# Editing a minibinder against avidin

The target is avidin from Archelosauria: TPHSSALLELHQLLSLFMDTNAHPQQCDLTGWWKNDLGSRMQVFKVENDGTFSGEYHTAVSSAMKPIQPSPLVGSQHLDEDGQCTFGFTVNWKKFSDSTAVFVGQCFNGGDGKEVLHTSWLLREKVDAESNDWKATRTGRNTFARMG

The starting binder is: MVRVINVESRELDGDTIETVTYIDDDGDEVINKIALDSDGRLVGQADFGLTHEEMDRIVEQVRERQ

A model of the two together, with the target as the first chain:
């Protein structure tokens, strides 16, 4: 029938339109990133609900102690505007019982390469509540997409 | 006790990136990077596995070399 044919053509056109226009503009954290101190992170596939895991590779060199990557877990907003916010936690594998939390936003750089501007909190475990006031420090990291 | 033996500095957008070589408590030579702002405050670090006290000792020694 004419209705069935027109509907099929519309679905085909919408599918082509979606493929052409949607993907290049979304913020997708999947992939490799390097910060301005030389540390790298790999975000594994970002899932459909915005969650992800990955690995953080510190830019630290020690001849006697190999540095293992630390796992990270987080999520991003699934906005289609390409400049999403996100957050992730890194559980460090070294001796300290500390947790880092990063929050940030993805931006398109002037050359079309994405950058992540982040702020972080680093919480050190303390042995008494009276030491809570000195246990958390903050800083920033900017990551650029590798490759 | 952590002992800094070398610091090399690079400017980046108003921050100073310090590449720090130090001897750790086990006697190992370690190369790390930190970022200090224009007031000399620690605003970035490559290794989040150091305690705050250990990082303070590194930063103090870096500042003494400035």

All structures and effects on binding described here come from computational prediction, not laboratory measurement.

## Design 1: Gly49Pro

Grafting Gly49Pro onto the starting binder improves its predicted grip on the target. This loop residue trades a backbone hydrogen bond to avidin's Ser96 for packing against Phe95. Elsewhere, binder Asp28 exchanges its salt bridge with target Lys65 for hydrogen bonds to Ser62, Ala63 and Met64. Proline may help by stiffening the loop, and this design becomes the running best.

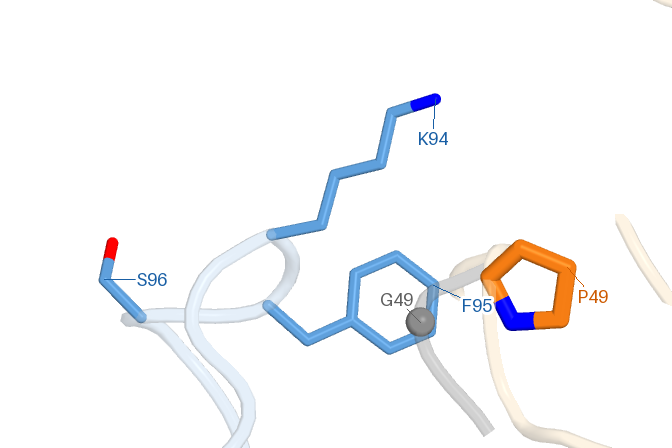
Gly49Pro beside target Lys94, Phe95 and Ser96, with the old side chain gray, the new one orange and target residues blue. Throughout, dashed lines are the polar contacts of just the one model drawn; only those that persist from model to model count as bonds in the text.

## Design 2: Asp28Trp

Against the target, the Asp28Trp variant is predicted to perform worse than the running best. Tryptophan, on the binder's third strand, still rests against avidin's Met64 and Lys65, but lacks aspartate's hydrogen bonds to Ser62 and the backbone of Ala63 and Met64. Bulk seems a poor substitute for that polar fit.

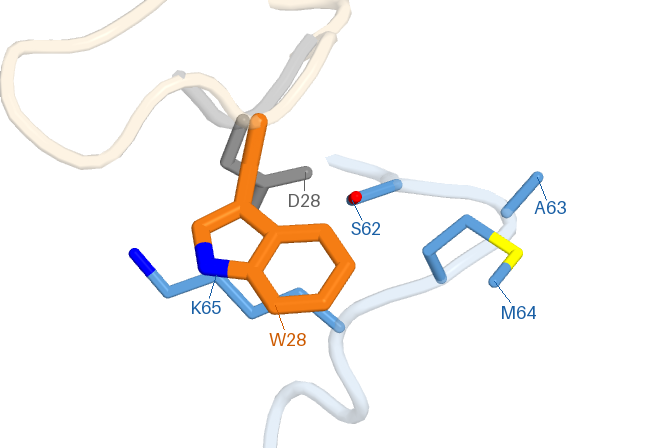
Asp28Trp with target Ser62, Ala63, Met64 and Lys65.

## Design 3: Asp28Asn

Bearing Asp28Asn, the binder is expected to bind far less strongly. Asparagine keeps aspartate's shape without its charge, yet loses the hydrogen bonds and only grazes avidin's Lys65 and Ile67. Salt bridges from binder Asp15 and Asp24 also disappear. Together with the tryptophan result, this suggests that the target loop bearing Lys65 prefers a carboxylate.

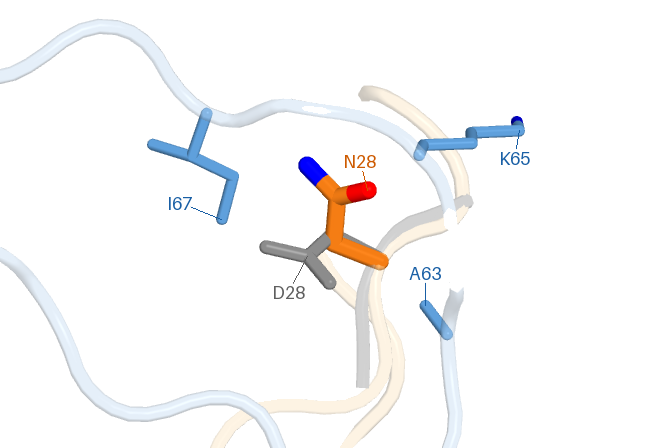
Asp28Asn near target Ala63, Lys65 and Ile67, with the old binder overlaid on the new pose.

## Design 4: Gly44Ser/Ala46Ser/His52Phe/Met55Ile

With Gly44Ser/Ala46Ser/His52Phe/Met55Ile on the binder, computed affinity increases relative to the running best. On the fourth strand, Ser44 adds hydrogen bonds to avidin's Asn141 and Arg140 backbone. Loop residue Ser46 bonds to the target's Ala59 backbone, replacing alanine's backbone bonds to Ser39 and Tyr56.

In the helix, Phe52 keeps histidine's packing against target Leu122, Glu124, Ala135 and Arg137 while shedding some hydrogen bonds, and Ile55 just reaches Arg137. Binder Asp28 reverts from hydrogen bonds to its salt bridge. The new hydroxyls and the less polar ring may each help, but their contributions cannot be separated. All four edits carry forward.

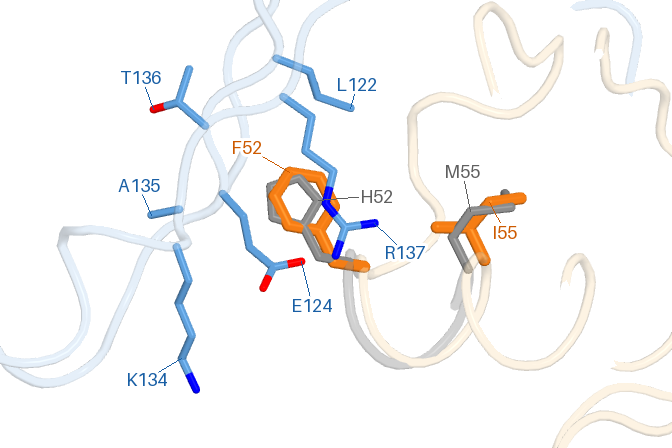
His52Phe and Met55Ile with target Leu122, Glu124, Ala135 and Arg137.

## Design 5: Glu29Leu

In silico, Glu29Leu should lower affinity for the target. Glutamate on the third strand only skims avidin's Ser61 to Ala63, whereas leucine makes a backbone hydrogen bond with Ala63. Binder Ser46 loses its packing against target Ala59, but these mixed changes do not clearly explain the decline.

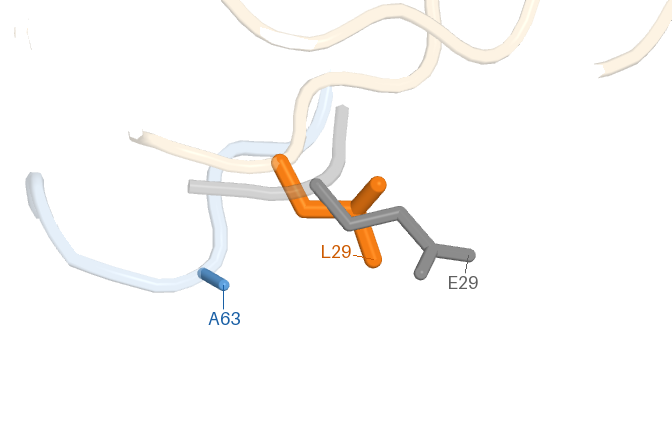
Glu29Leu beside target Ala63.

## Design 6: Asn32Leu/Ile34Asn/Ser46Glu/Asp56Glu

Grafting Asn32Leu/Ile34Asn/Ser46Glu/Asp56Glu onto the running best greatly loosens its predicted grip. Beforehand, strand residues 32 and 34 make only slight contact, Ser46 nestles against avidin's Leu37 and Ala59, and Asp56 pairs with its Arg137. Afterward, the binder cannot be placed reliably. A large, charged residue may not fit at position 46, although no edit can be singled out.

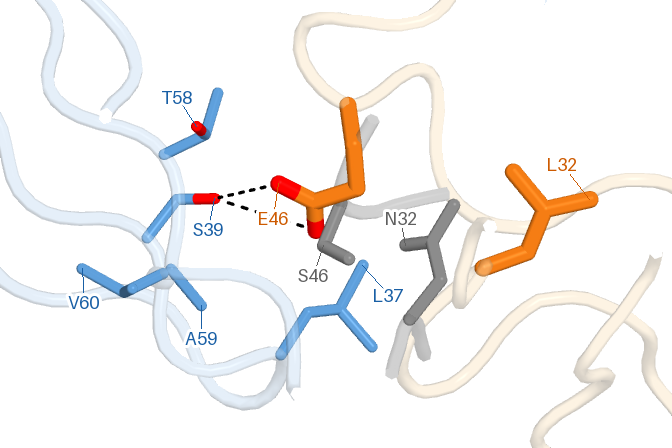
Ser46Glu and Asn32Leu with target Leu37, Ala59 and Val60.

## Design 7: Asp47Asn

Against the target, the Asp47Asn variant is modelled to perform worse than the running best. The neutralized loop residue moves from avidin's Val60 to Trp92, and neighboring Ser46 loses its hold on target Leu37 and Ala59. Aspartate may therefore help keep this binder loop seated.

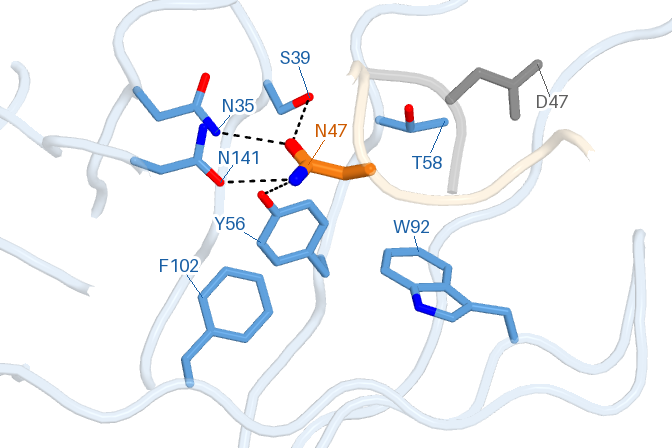
Asp47Asn near target Tyr56, Trp92 and Phe102, with the old binder overlaid on the new pose.

## Design 8: Glu29Asp

Bearing Glu29Asp, the binder is predicted to bind far less strongly. The charge is unchanged, yet no dependable bound structure emerges, which glutamate's faint contacts do not explain. Aspartate's low tendency to form strands could contribute, but would not account for leucine's decline here.

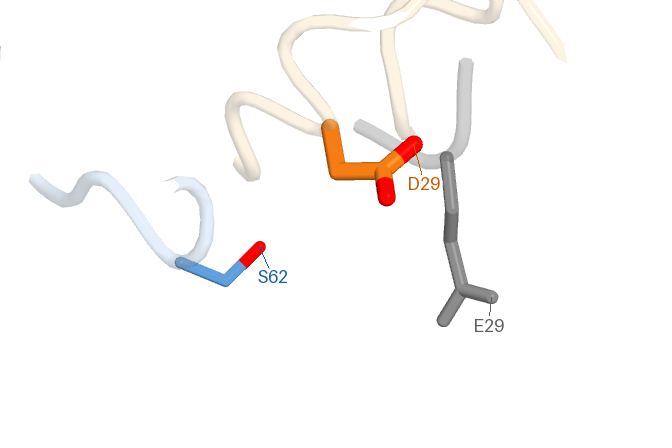
Glu29Asp beside target Ser62.

## Design 9: Asn32Met

With Asn32Met on the binder, predicted affinity rises above that of the running best. Both side chains merely brush avidin's Ala59 and Val60, but along the same strand, Asp28 regains its hydrogen bonds to target Ser62, Ala63 and Met64 while keeping its salt bridge. The benefit may be indirect, perhaps because methionine suits a strand better. The edit is kept.

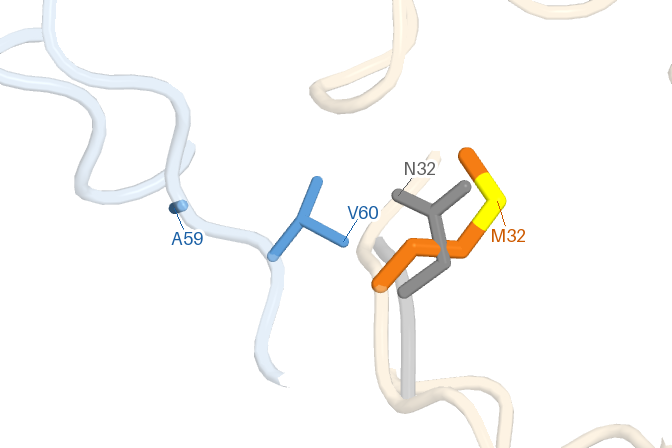
Asn32Met with target Ala59 and Val60.

## Design 10: Ile31Val

In silico, Ile31Val should leave affinity about the same. This third-strand residue pairs with avidin's Ser61 backbone to backbone, a bond that the smaller valine preserves. The running best retains isoleucine.

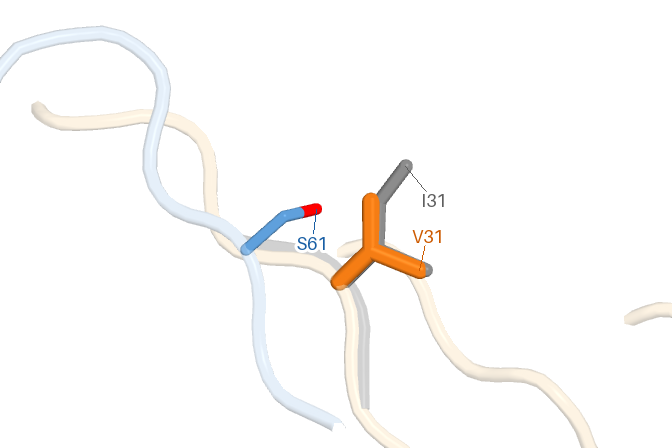
Ile31Val beside target Ser61.

## Design 11: Leu12Lys/Asp15Leu/Ile31Thr/Pro49His

Grafting Leu12Lys/Asp15Leu/Ile31Thr/Pro49His onto the running best leaves its predicted grip essentially unchanged. Position 12 loses its packing against avidin's Asp36, and position 15 its salt bridge to Arg140. Thr31 keeps the backbone pairing, and His49 still meets target Trp92. The lost contacts may be minor, or offset by a new backbone bond from binder Phe48 to target Ser98. None of these edits is kept.

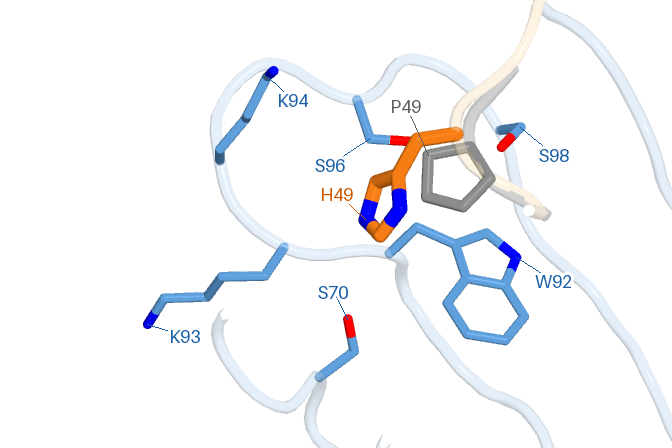
Pro49His with target Trp92, Lys94, Ser96 and Ser98.

## Design 12: Asp28Asn/Val30Ile/Asp47Asn/Leu50Phe

Against the target, the Asp28Asn/Val30Ile/Asp47Asn/Leu50Phe variant is predicted to perform far worse than the running best. Ile30 and Phe50 gain packing against avidin's Ser62 and Val60, respectively. However, Asn28 forfeits aspartate's hydrogen bonds and salt bridge, and Asn47 shifts from target Val60 to Trp120 and Leu122. Each asparagine edit is unfavorable alone, so they are the likeliest causes.

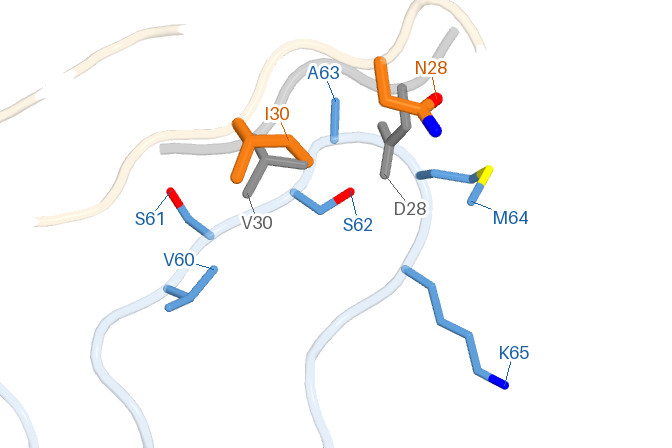
Asp28Asn and Val30Ile along target Val60 to Lys65.

## Design 13: Thr51Asn

Bearing Thr51Asn, the binder is expected to bind with much the same strength. Threonine in this loop lightly touches avidin's Ser96 and Glu124, and asparagine only Glu124, so little seems at stake. Threonine stays.

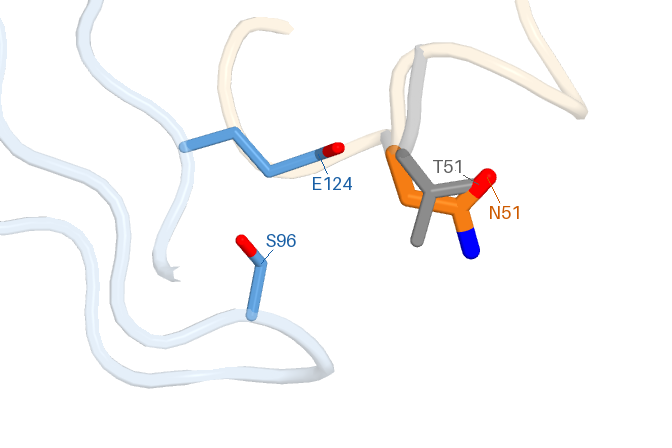
Thr51Asn with target Ser96 and Glu124.

## Design 14: Asp15Tyr/Gln45Glu/Phe48Met/Phe52Leu

With Asp15Tyr/Gln45Glu/Phe48Met/Phe52Leu on the binder, computed affinity falls far below that of the running best. Phe48 sits among avidin's Trp92, Phe102, Trp120 and Leu122, whereas Met48 finds no lasting contact. Leu52 gives up target Leu122 and Thr136, Tyr15 loses the salt bridge to target Arg140, and Glu45 remains peripheral. Lost aromatic packing is a plausible cause, though the edits are not isolated.

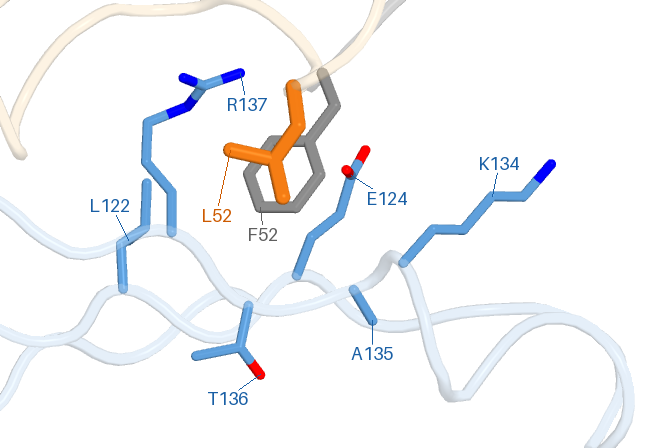
Phe52Leu with target Leu122, Glu124, Thr136 and Arg137.

## Design 15: Ile31Val/Pro49His/Thr51Ser/Glu54Gln

In silico, Ile31Val/Pro49His/Thr51Ser/Glu54Gln should not appreciably alter affinity. Val31 preserves the backbone pairing, Ser51 stays marginal, and helix position 54 remains out of contact. His49 keeps proline's contact with avidin's Trp92, trades Lys94 for packing against Ser96, and bonds to the Lys93 backbone. These exchanges appear to balance, and the running best stands.

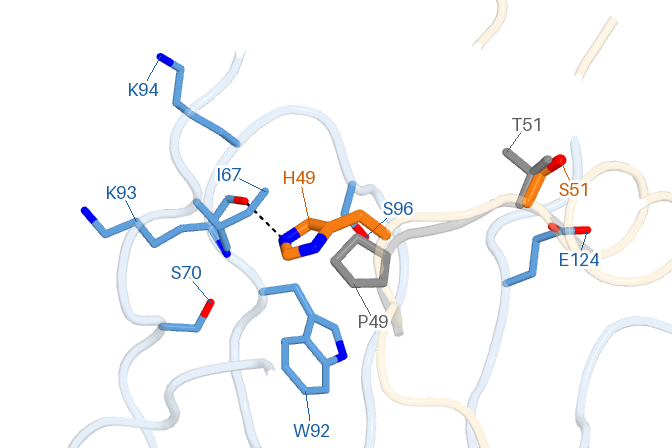
Pro49His and Thr51Ser with target Trp92, Lys93, Ser96 and Glu124.

## Design 16: Phe52Tyr

Grafting Phe52Tyr onto the running best loosens its modelled grip. The ring stays against avidin's Glu124 and Arg137 but leaves Leu122, Ala135 and Thr136 for Lys134. The added hydroxyl may fit poorly in this partly nonpolar patch and displace the ring.

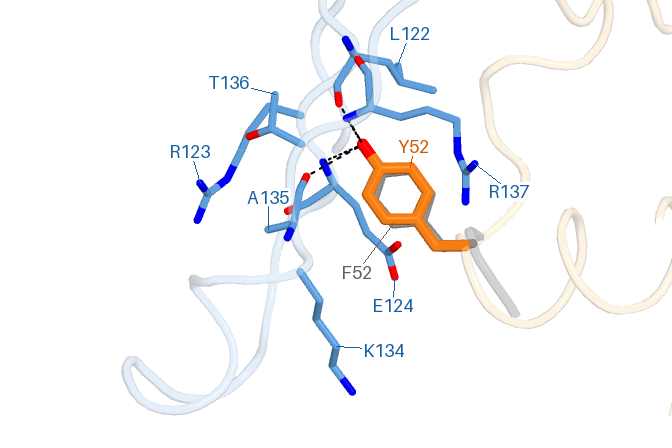
Phe52Tyr with target Leu122, Glu124, Lys134 and Arg137.

## Design 17: Pro49Gln

Bearing Pro49Gln, the binder is predicted to bind about as strongly as before. Glutamine retains contact with avidin's Trp92 but not Lys94 or Ser96, while binder Phe48 gains a backbone bond to target Ser98. Since histidine is also tolerated, proline's earlier advantage may owe more to replacing flexible glycine than to its ring. Proline stays.

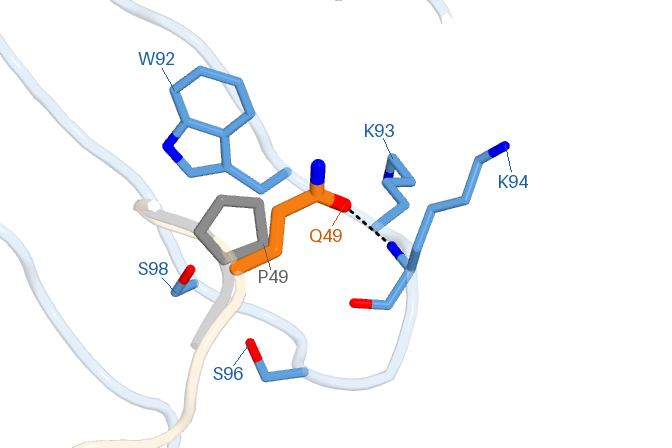
Pro49Gln with target Trp92, Lys94, Ser96 and Ser98.

## Design 18: Leu12Ile

With Leu12Ile on the binder, computed affinity roughly matches that of the running best. This first-strand position loses its contact with avidin's Asp36, suggesting that the contact contributes little. The edit is not adopted.

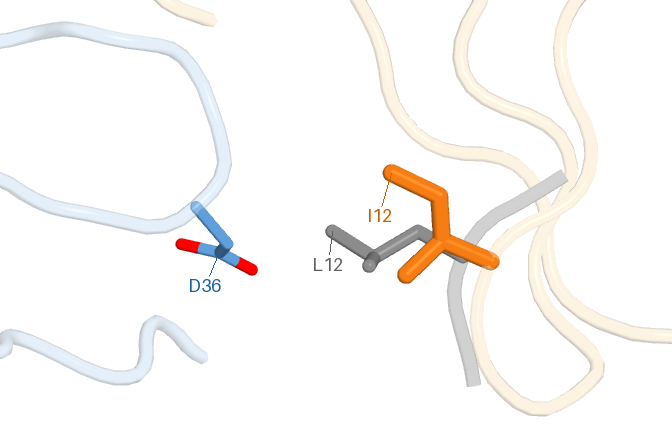
Leu12Ile beside target Asp36.

## What avidin wants from a binder

The best design overall carries Asn32Met/Gly44Ser/Ala46Ser/Gly49Pro/His52Phe/Met55Ile. Its interface is modelled with confidence, and it is predicted to bind far better than the start.

Its sequence is: MVRVINVESRELDGDTIETVTYIDDDGDEVIMKIALDSDGRLVSQSDFPLTFEEIDRIVEQVRERQ

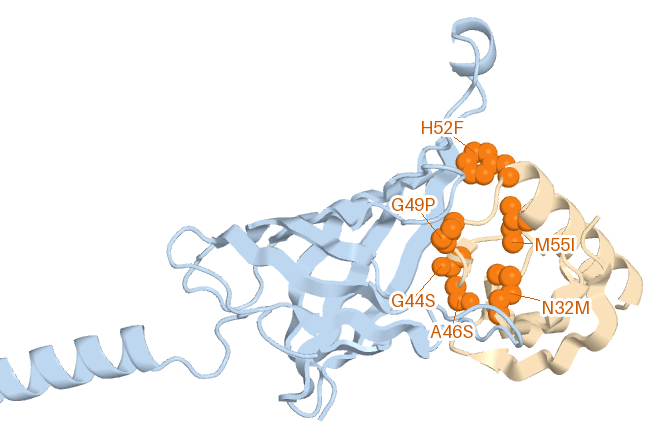
The final complex, with avidin pale blue, the binder pale orange and side chains that differ from the start as orange spheres.

The predictions favor aromatic packing flanked by closely matched polar contacts. Binder Phe48 occupies avidin's cluster of Trp92, Phe102, Trp120 and Leu122, although it is never edited alone. At binder position 52, phenylalanine is preferred to tyrosine. The clearest polar preference is for Asp28, facing the target's Ser62 to Lys65 loop, and the acidic binder residues Glu29 and Asp47 also outperform their replacements.

The predictions further favor methionine at binder position 32, a residue less flexible than glycine at 49 and, as part of a combined change, small hydrogen-bonding serines at 44 and 46. Positions 12, 31 and 51 tolerate conservative edits. The changes to avoid, on these predictions, are neutralizing Asp28 or Asp47, shortening Glu29 or making it hydrophobic, adding a hydroxyl to Phe52 and, less certainly, crowding position 46 or removing the rings at 48 and 52.